The target is a DUF3253 domain-containing protein from Pseudomonadota.

Target sequence: MTDDRSDTIETAILERVHAREPGATICPSEVARGLWAANEWRSRMDDVRAAAARLAEAGDVVATQHGATVDIRTARGPIRIGRPADNAS

Starting minibinder sequence: VNFGVDLDELARKVKALSEAVKRDPDKLAEFILYIVEEIVEKKGMEFTDKHVDEIDVIVREGKKKGDSLEEIAEKIVKRVLNNQ

Here is the predicted structure of the unmutated complex.
């Protein structure tokens, strides 16, 4: 089930995560605000979170809560998205 | 540093969230943080993991205690965002 919009969200997540210093994290809403208008991006947050989950499963990002790595698919509440340590240059 | 967040703006945006979000403490904390991040981003200031953690605690404790959304927003603004 490949969707051009889904690939676009994943690309945007990676761009934002890699624009930060190693170890820094982003809020998923930053990604959505870059892709959708001010009155639309909140309704897209489930799509952004699903895209982050696919990237994390592939090992391309990590999600954290309270400084600990979590599984996006099962974590409840707010997450941050960052670079995996193995991919940091 | 004081982010200068307008309490009335935050409270209004939080009250406009869907009932499904408001009912679920996990989703409420997520969406409150989404709103706060948008507001703070417009001010050009850096938002940290500590700010995220403090807000998460305020939302969850407030829901457990039966605080109104206005009370939760006020605590966030006073304790975390404009606390300087």
């Amino acid at each position: 089930m490949t969707d051009d919009r889904s690939d676009t969200i994943e690309t945007a997540i990676l761009e934002r995560v890699h624009a930060r210093e190693p170890g820094a994290t982003i809020c998923p809403s930053e990604v959505a605000r870059g892709l959708w208008a001010a009155n639309e991006w909140r309704s897209r947050m489930d799509d952004v979170r699903a895209a982050a989950a696919r990237l994390a499963e592939a090992g391309d990002v990590v999600a954290t809560q309270h400084g600990a790595t979590v599984d996006i698919r099962t974590a409840r509440g707010p997450i941050r998205i960052g670079r995996p340590a193995d991919n940091a240059s | 540093v004081n982010f200068g967040v307008d309490l009335d703006e935050l409270a209004r945006k939080v009250k406009a969230l869907s009932e499904a979000v408001k009912r679920d403490p996990d989703k409420l904390a997520e969406f409150i943080l989404y709103i706060v991040e948008e507001i703070v981003e417009k001010k050009g200031m850096e938002f940290t993991d500590k700010h995220v953690d403090e807000i998460d605690v305020i939302v969850r404790e407030g829901k457990k205690k039966g605080d109104s959304l206005e009370e939760i927003a006020e605590k966030i603004v006073k304790r975390v965002l404009n606390n300087q």

All structures and outcomes are computational predictions, and nothing has been measured in the laboratory.

The first round combines Asp26Tyr and Glu37Asp in the binder's third helix. Asp26 lies against target Arg76 and Gly77, forming a salt bridge with the arginine, while Glu37 contacts target Cys27 and pairs with Arg80. Compared with the starting sequence, the changes are predicted to reduce affinity greatly. No reliable complex is modelled, so contacts cannot explain the loss.

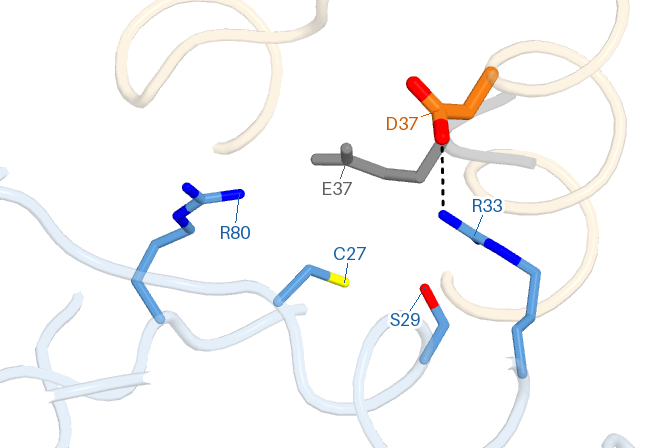
Glu37Asp beside target Cys27, Ser29, Arg33 and Arg80, with the old side chain gray, the new one orange and target residues blue. Here and below, any dashes link polar atoms that lie close in one sampled model; the text goes by what most predictions agree on, which may be fewer bonds.

The second round joins Asp26Tyr to Glu38Tyr and Val52Asp. Binder Glu38 contacts target Arg33, hydrogen-bonds to Trp41 and pairs with Arg42, and binder Val52 rests on target Arg80. The variant is predicted to bind much less strongly. Its placement is again uncertain, and no single change can be blamed.

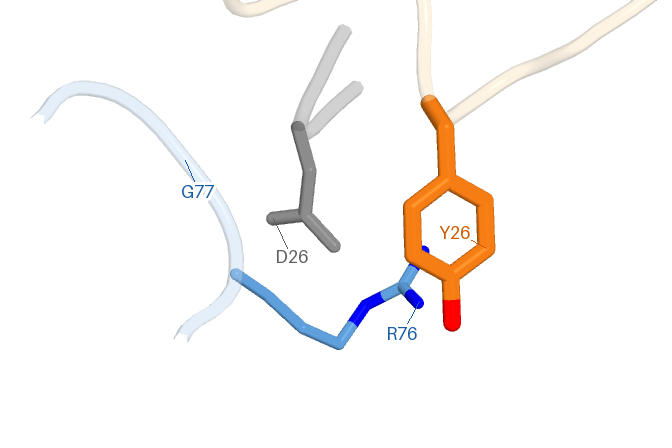
Asp26Tyr near target Arg76 and Gly77, with the variant superimposed on the earlier design's pose.

The third round introduces Asp24Trp, Glu37Tyr and Asp53Glu. The original residues engage target Arg76, Arg80 and His66, respectively, the first two through salt bridges and the last through a hydrogen bond. The combination is expected to weaken binding severely. No dependable pose emerges, although replacing two acids with bulky aromatics may suit these arginines poorly.

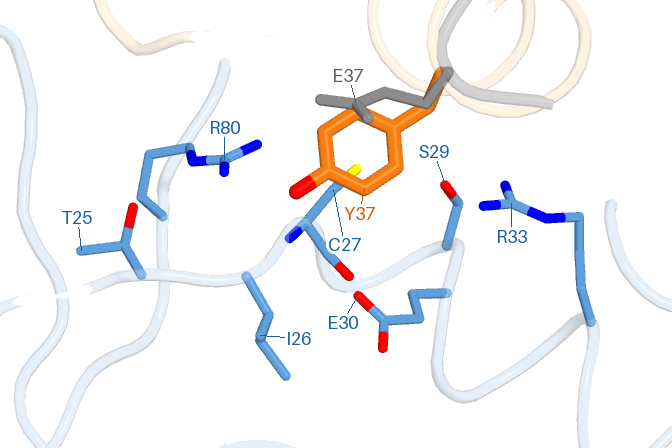
Glu37Tyr, superimposed on the earlier design's pose, near target Cys27, Glu30, Arg33 and Arg80.

The fourth round alters a binder loop with Glu46Arg and Phe47Leu. Glu46 has no stable partner, and Phe47 only grazes target Arg80. Predicted affinity stands far above that of the starting sequence, and this variant becomes the parent sequence, on which further changes are made. Arg46 forms a salt bridge with target Glu30 and lies against Arg20 despite their like charges, while Leu47 remains marginal. The new bridge is a plausible cause, though the two changes are not separated.

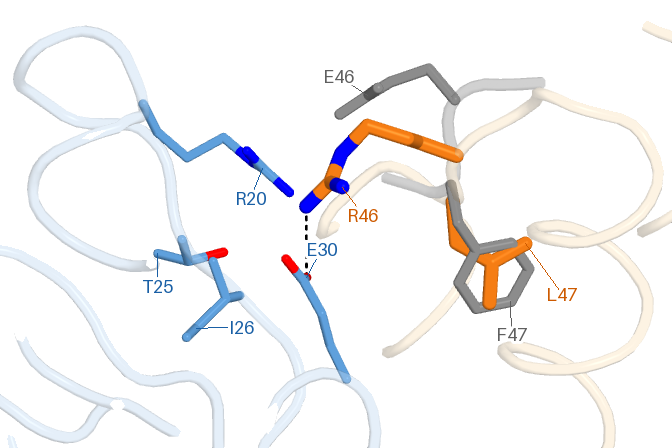
Glu46Arg and Phe47Leu beside target Arg20, Thr25, Ile26 and Glu30.

The fifth round tests Asp26Tyr, Leu33Pro and Asp53Glu, at positions facing target Arg76, Pro78 and His66, respectively. In the model, the variant looks like a worse binder than the parent sequence. Each new residue keeps that partner, but binder Asp24 loses its bridge to target Arg76, Ala29 its contact with target Pro78, and binder Glu30 its hydrogen bond to target Gly77. Proline, lacking a backbone amide hydrogen, may distort the third helix.

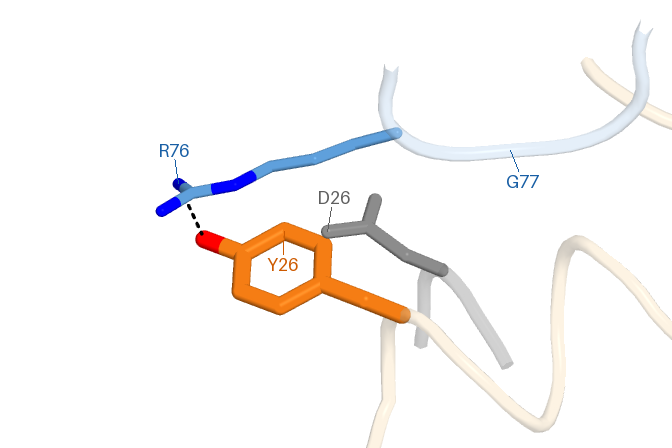
Asp26Tyr beside target Arg76 and Gly77.

The sixth round applies Asp26Tyr and Glu37Asp to the current parent sequence, where the old residues still pair with target Arg76 and Arg80. The changes are predicted to enhance affinity and are carried forward. Tyr26 rests on target Arg76 and Gly77, while Asp37 keeps target Cys27 and now pairs with Arg33, despite the nearby negative charge of target Glu30. The same pair fared badly in the first round, so its effect depends on the loop changes, which may anchor the binder enough to permit this exchange of partners.

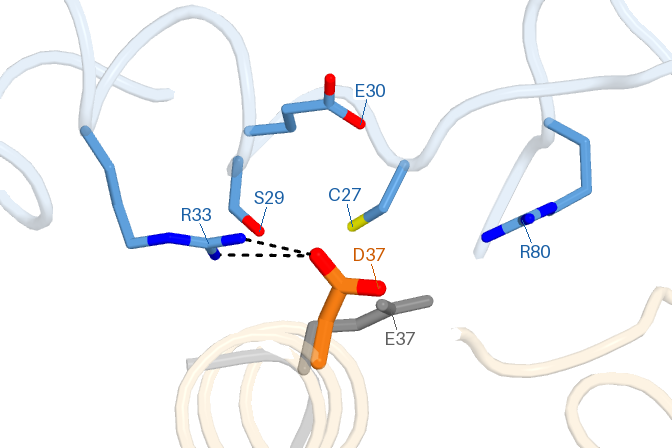
Glu37Asp among target Cys27, Ser29, Glu30, Arg33 and Arg80.

The seventh round comprises Ala16Asp, Glu30Asp and Asp56Glu. Binder Glu30 pairs with target Arg49, hydrogen-bonds to the Gly77 backbone and lies against Gly77 and Pro78. Binder Asp56 hydrogen-bonds to target His66 and touches Pro78, whereas Ala16 has no steady partner. The variant is predicted to bind less strongly. Asp30 keeps the salt bridge but loses the backbone bond and Pro78, and Glu56 leaves His66, suggesting that side-chain length matters even when charge is conserved.

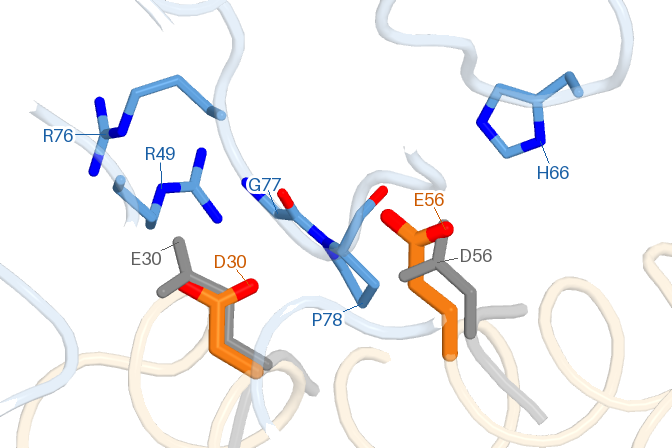
Glu30Asp and Asp56Glu near target Arg49, His66, Gly77 and Pro78.

The eighth round makes Glu30Ser, Arg46Pro and Asp49Asn, replacing the salt-bridge partners of target Arg49, Glu30 and Arg80, respectively. This is expected to weaken binding greatly. Ser30 and Asn49 retain hydrogen bonds to target Gly77 and Thr25, but all three bridges disappear, as does that between binder Lys27 and target Asp46. Neutral hydrogen bonds seem insufficient without the charge pairs.

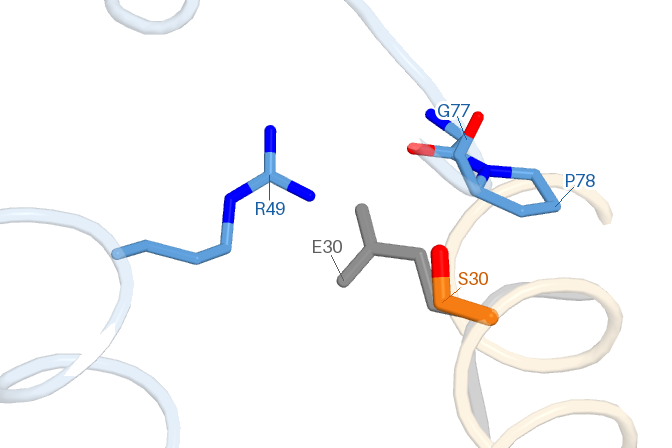
Glu30Ser beside target Arg49, Gly77 and Pro78.

The ninth round pairs Tyr26Gly with Glu41Leu. Tyr26 covers target Arg76 and Gly77, and Glu41 bridges to target Arg33 close to target Glu30. Computed affinity stands far below that of the parent sequence. Gly26 makes no lasting contact, Leu41 only brushes Arg33, and the binder shifts. Lost packing, glycine's flexibility within a helix and a nonpolar group at a charged site could all contribute.

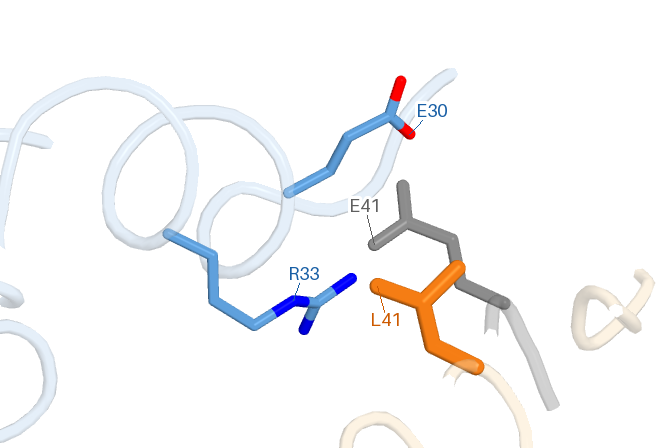
Glu41Leu beside target Glu30 and Arg33.

The tenth round repeats Glu30Ser and Arg46Pro, replacing the partners of target Arg49 and Glu30 while leaving binder Asp49 intact. The modelled variant looks like a worse binder than the parent sequence. Ser30 holds only the target Gly77 backbone, and Pro46 scarcely reaches target Arg20. The decline is smaller than in the eighth round, which implies that the bridge from Asp49 to target Arg80 contributes.

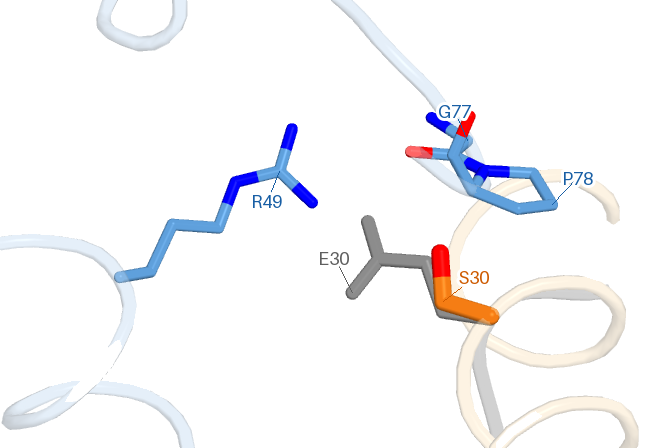
Glu30Ser with target Arg49, Gly77 and Pro78.

The eleventh round tests Arg46Asp and Asp53Leu. Arg46 pairs with target Glu30, and Asp53 hydrogen-bonds to the backbone of target His66. The changes are predicted to reduce affinity. The binder's new Asp46 pairs with target Arg20 instead, Leu53 touches His66 without the hydrogen bond, and binder Val52 leaves target Arg80. The alternative bridge apparently does not offset these losses.

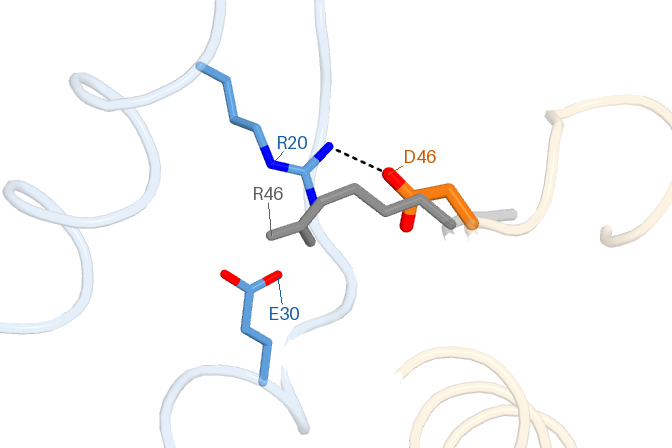
Arg46Asp beside target Arg20 and Glu30.

The twelfth round brings Val1Asn, Leu33Val and Glu41Gln. Val1 has no stable contact, Leu33 rests on target Pro78, and Glu41 pairs with target Arg33 beside target Glu30. The variant is predicted to bind more strongly, and it becomes the parent sequence. Asn1 stays free, Val33 keeps Pro78, and Gln41 hydrogen-bonds to both charged residues. Binder Leu47 and Asp49 add contacts with target Arg80, and Val52 with Pro78. The neutral amide may relieve repulsion while preserving polar contact, although its effect is not isolated.

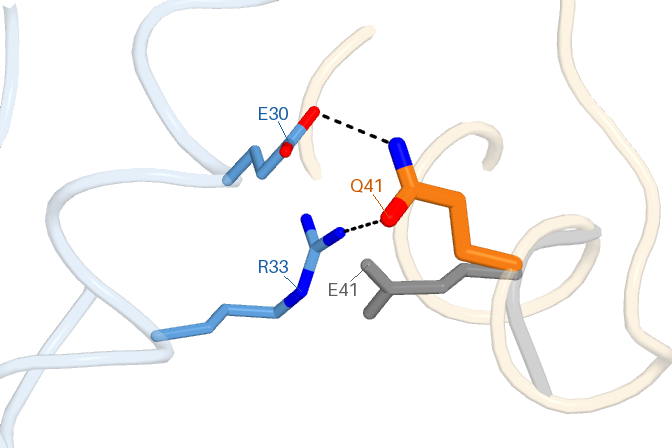
Glu41Gln beside target Glu30 and Arg33.

The thirteenth round makes Ala29Trp, Glu30Asp and Val33Ile, changing three residues that lie against target Pro78. This is expected to weaken binding sharply. Ile33 keeps that contact, but Trp29 finds no steady partner, and Asp30 merely touches target Gly77, without the backbone bond or the Arg49 bridge. The shorter acid again seems to lack reach, and tryptophan may be too large here.

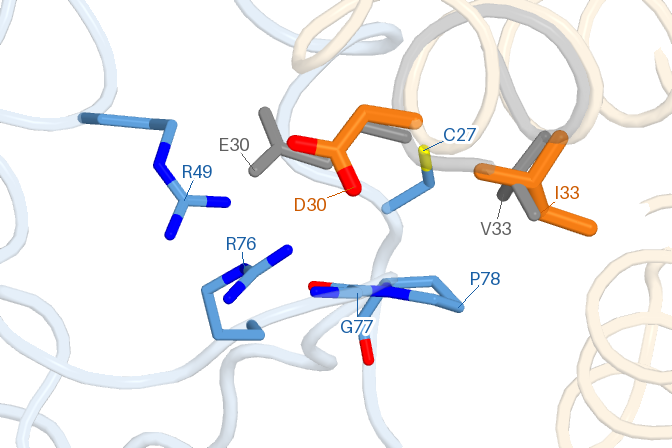
Glu30Asp and Val33Ile near target Cys27, Arg49, Gly77 and Pro78.

The fourteenth round combines Glu38Asn and Asp53Glu. Glu38 lies against target Arg33 and Trp41, and Asp53 bonds to the target His66 backbone. Predicted affinity stands about level with that of the parent sequence, which is retained. Asn38 keeps both partners and hydrogen-bonds to Arg33, while Glu53 reaches the target Gly67 backbone. These bonds may balance contacts lost along target Arg76 to Pro78.

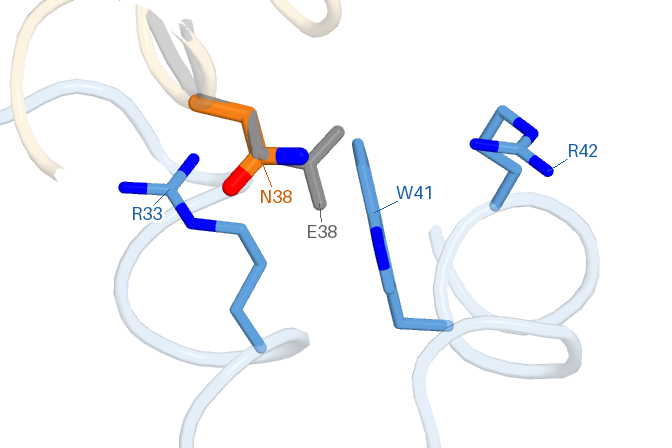
Glu38Asn beside target Arg33, Trp41 and Arg42.

The fifteenth round introduces Asp24Pro and Glu38Lys. Asp24 pairs with target Arg76, and Glu38 contacts target Arg33 and Trp41. In the prediction, the variant looks like a worse binder than the parent sequence. Pro24 has no stable partner, Lys38 loses Trp41, and binder Phe31 leaves target Met45. A positive charge may be unwelcome beside Arg33, though the proline could share responsibility.

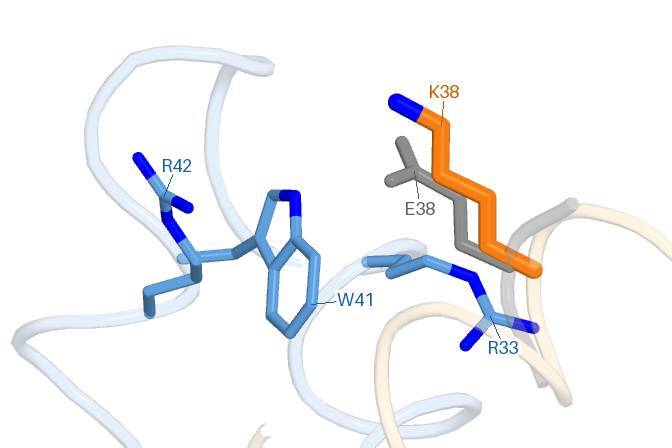
Glu38Lys beside target Arg33, Trp41 and Arg42.

The sixteenth round tests Gln41Tyr and Val57Leu. Gln41 hydrogen-bonds to target Glu30 and Arg33, and Val57 skims target His66. The changes are predicted to roughly preserve affinity and are not kept. Tyr41 hydrogen-bonds to target Arg16 and rests on target Glu30, while Leu57 settles against His66. Losses along target Arg76 to Pro78 may again cancel the gains.

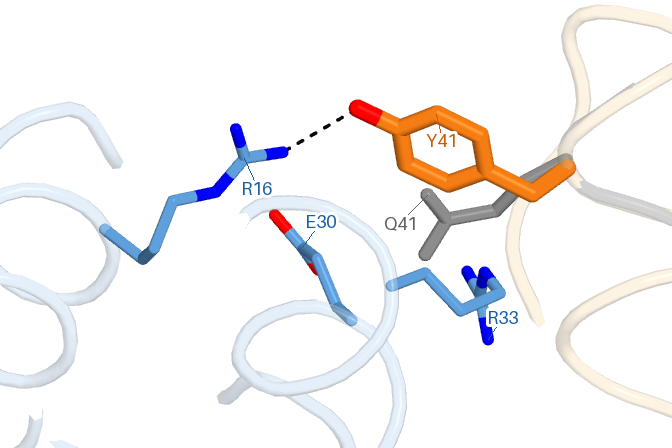
Gln41Tyr beside target Arg16, Glu30 and Arg33.

The seventeenth round comprises Arg46Ile, Asp49Tyr and Asp56Met. Arg46 pairs with target Glu30, Asp49 holds target Thr25 and Arg80, and Asp56 hydrogen-bonds to target His66. The variant is expected to bind far less strongly. Ile46 hardly meets target Arg20, Tyr49 moves to target His66 and Gly67, and Met56 retains only target Pro78. Such packing appears a poor substitute for the lost polar interactions.

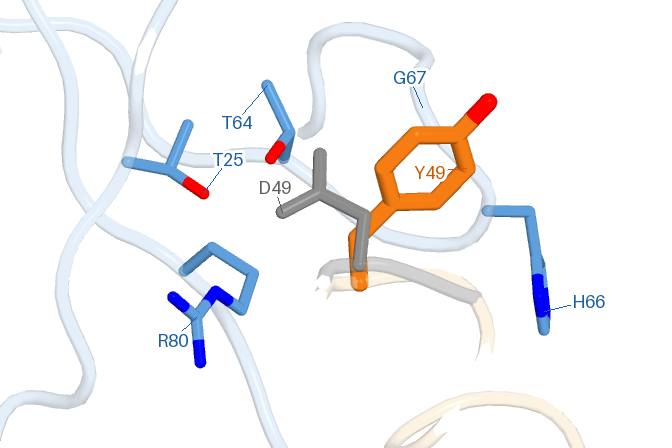
Asp49Tyr among target Thr25, Thr64, His66, Gly67 and Arg80.

The best design overall comes from the twelfth round and is predicted to bind far more strongly than the start. It carries Val1Asn, Asp26Tyr, Leu33Val, Glu37Asp, Glu41Gln, Glu46Arg and Phe47Leu.

Final sequence: NNFGVDLDELARKVKALSEAVKRDPYKLAEFIVYIVDEIVQKKGMRLTDKHVDEIDVIVREGKKKGDSLEEIAEKIVKRVLNNQ

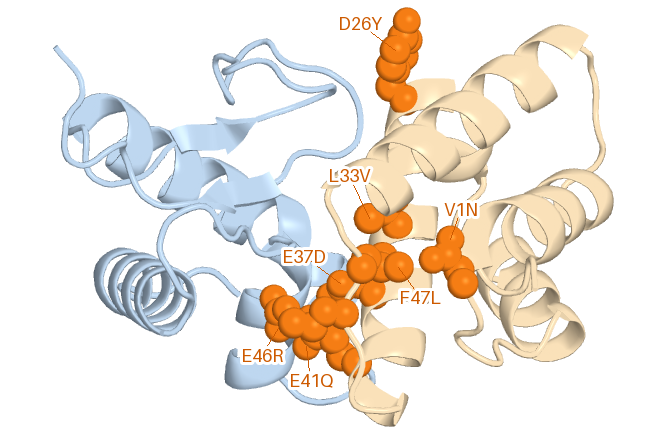
The final complex, with the target pale blue, the binder pale orange and side chains that differ from the start as orange spheres.

The predictions favor a binder with precisely placed charges: glutamate at position 30 for target Arg49 and the Gly77 backbone, arginine at 46 for target Glu30, and aspartate at 49 for target Thr25 and Arg80. With binder Arg46 and Leu47 present, they also favor tyrosine at 26 together with aspartate at 37. Position 41 appears to suit a neutral hydrogen-bonding residue, and positions 53 and 56 suit acids beside target His66. Compact nonpolar residues at 29 and 33 cover target Pro78, while binder Phe31 and Tyr34, never varied, supply aromatic packing around target Met45.

Because changes come in groups, individual penalties remain inferences. The predictions nevertheless argue against shortening binder Glu30, removing the charge pairs at 46 and 49, placing proline or glycine in the third helix, or introducing tryptophan at 29, lysine at 38 or leucine at 41.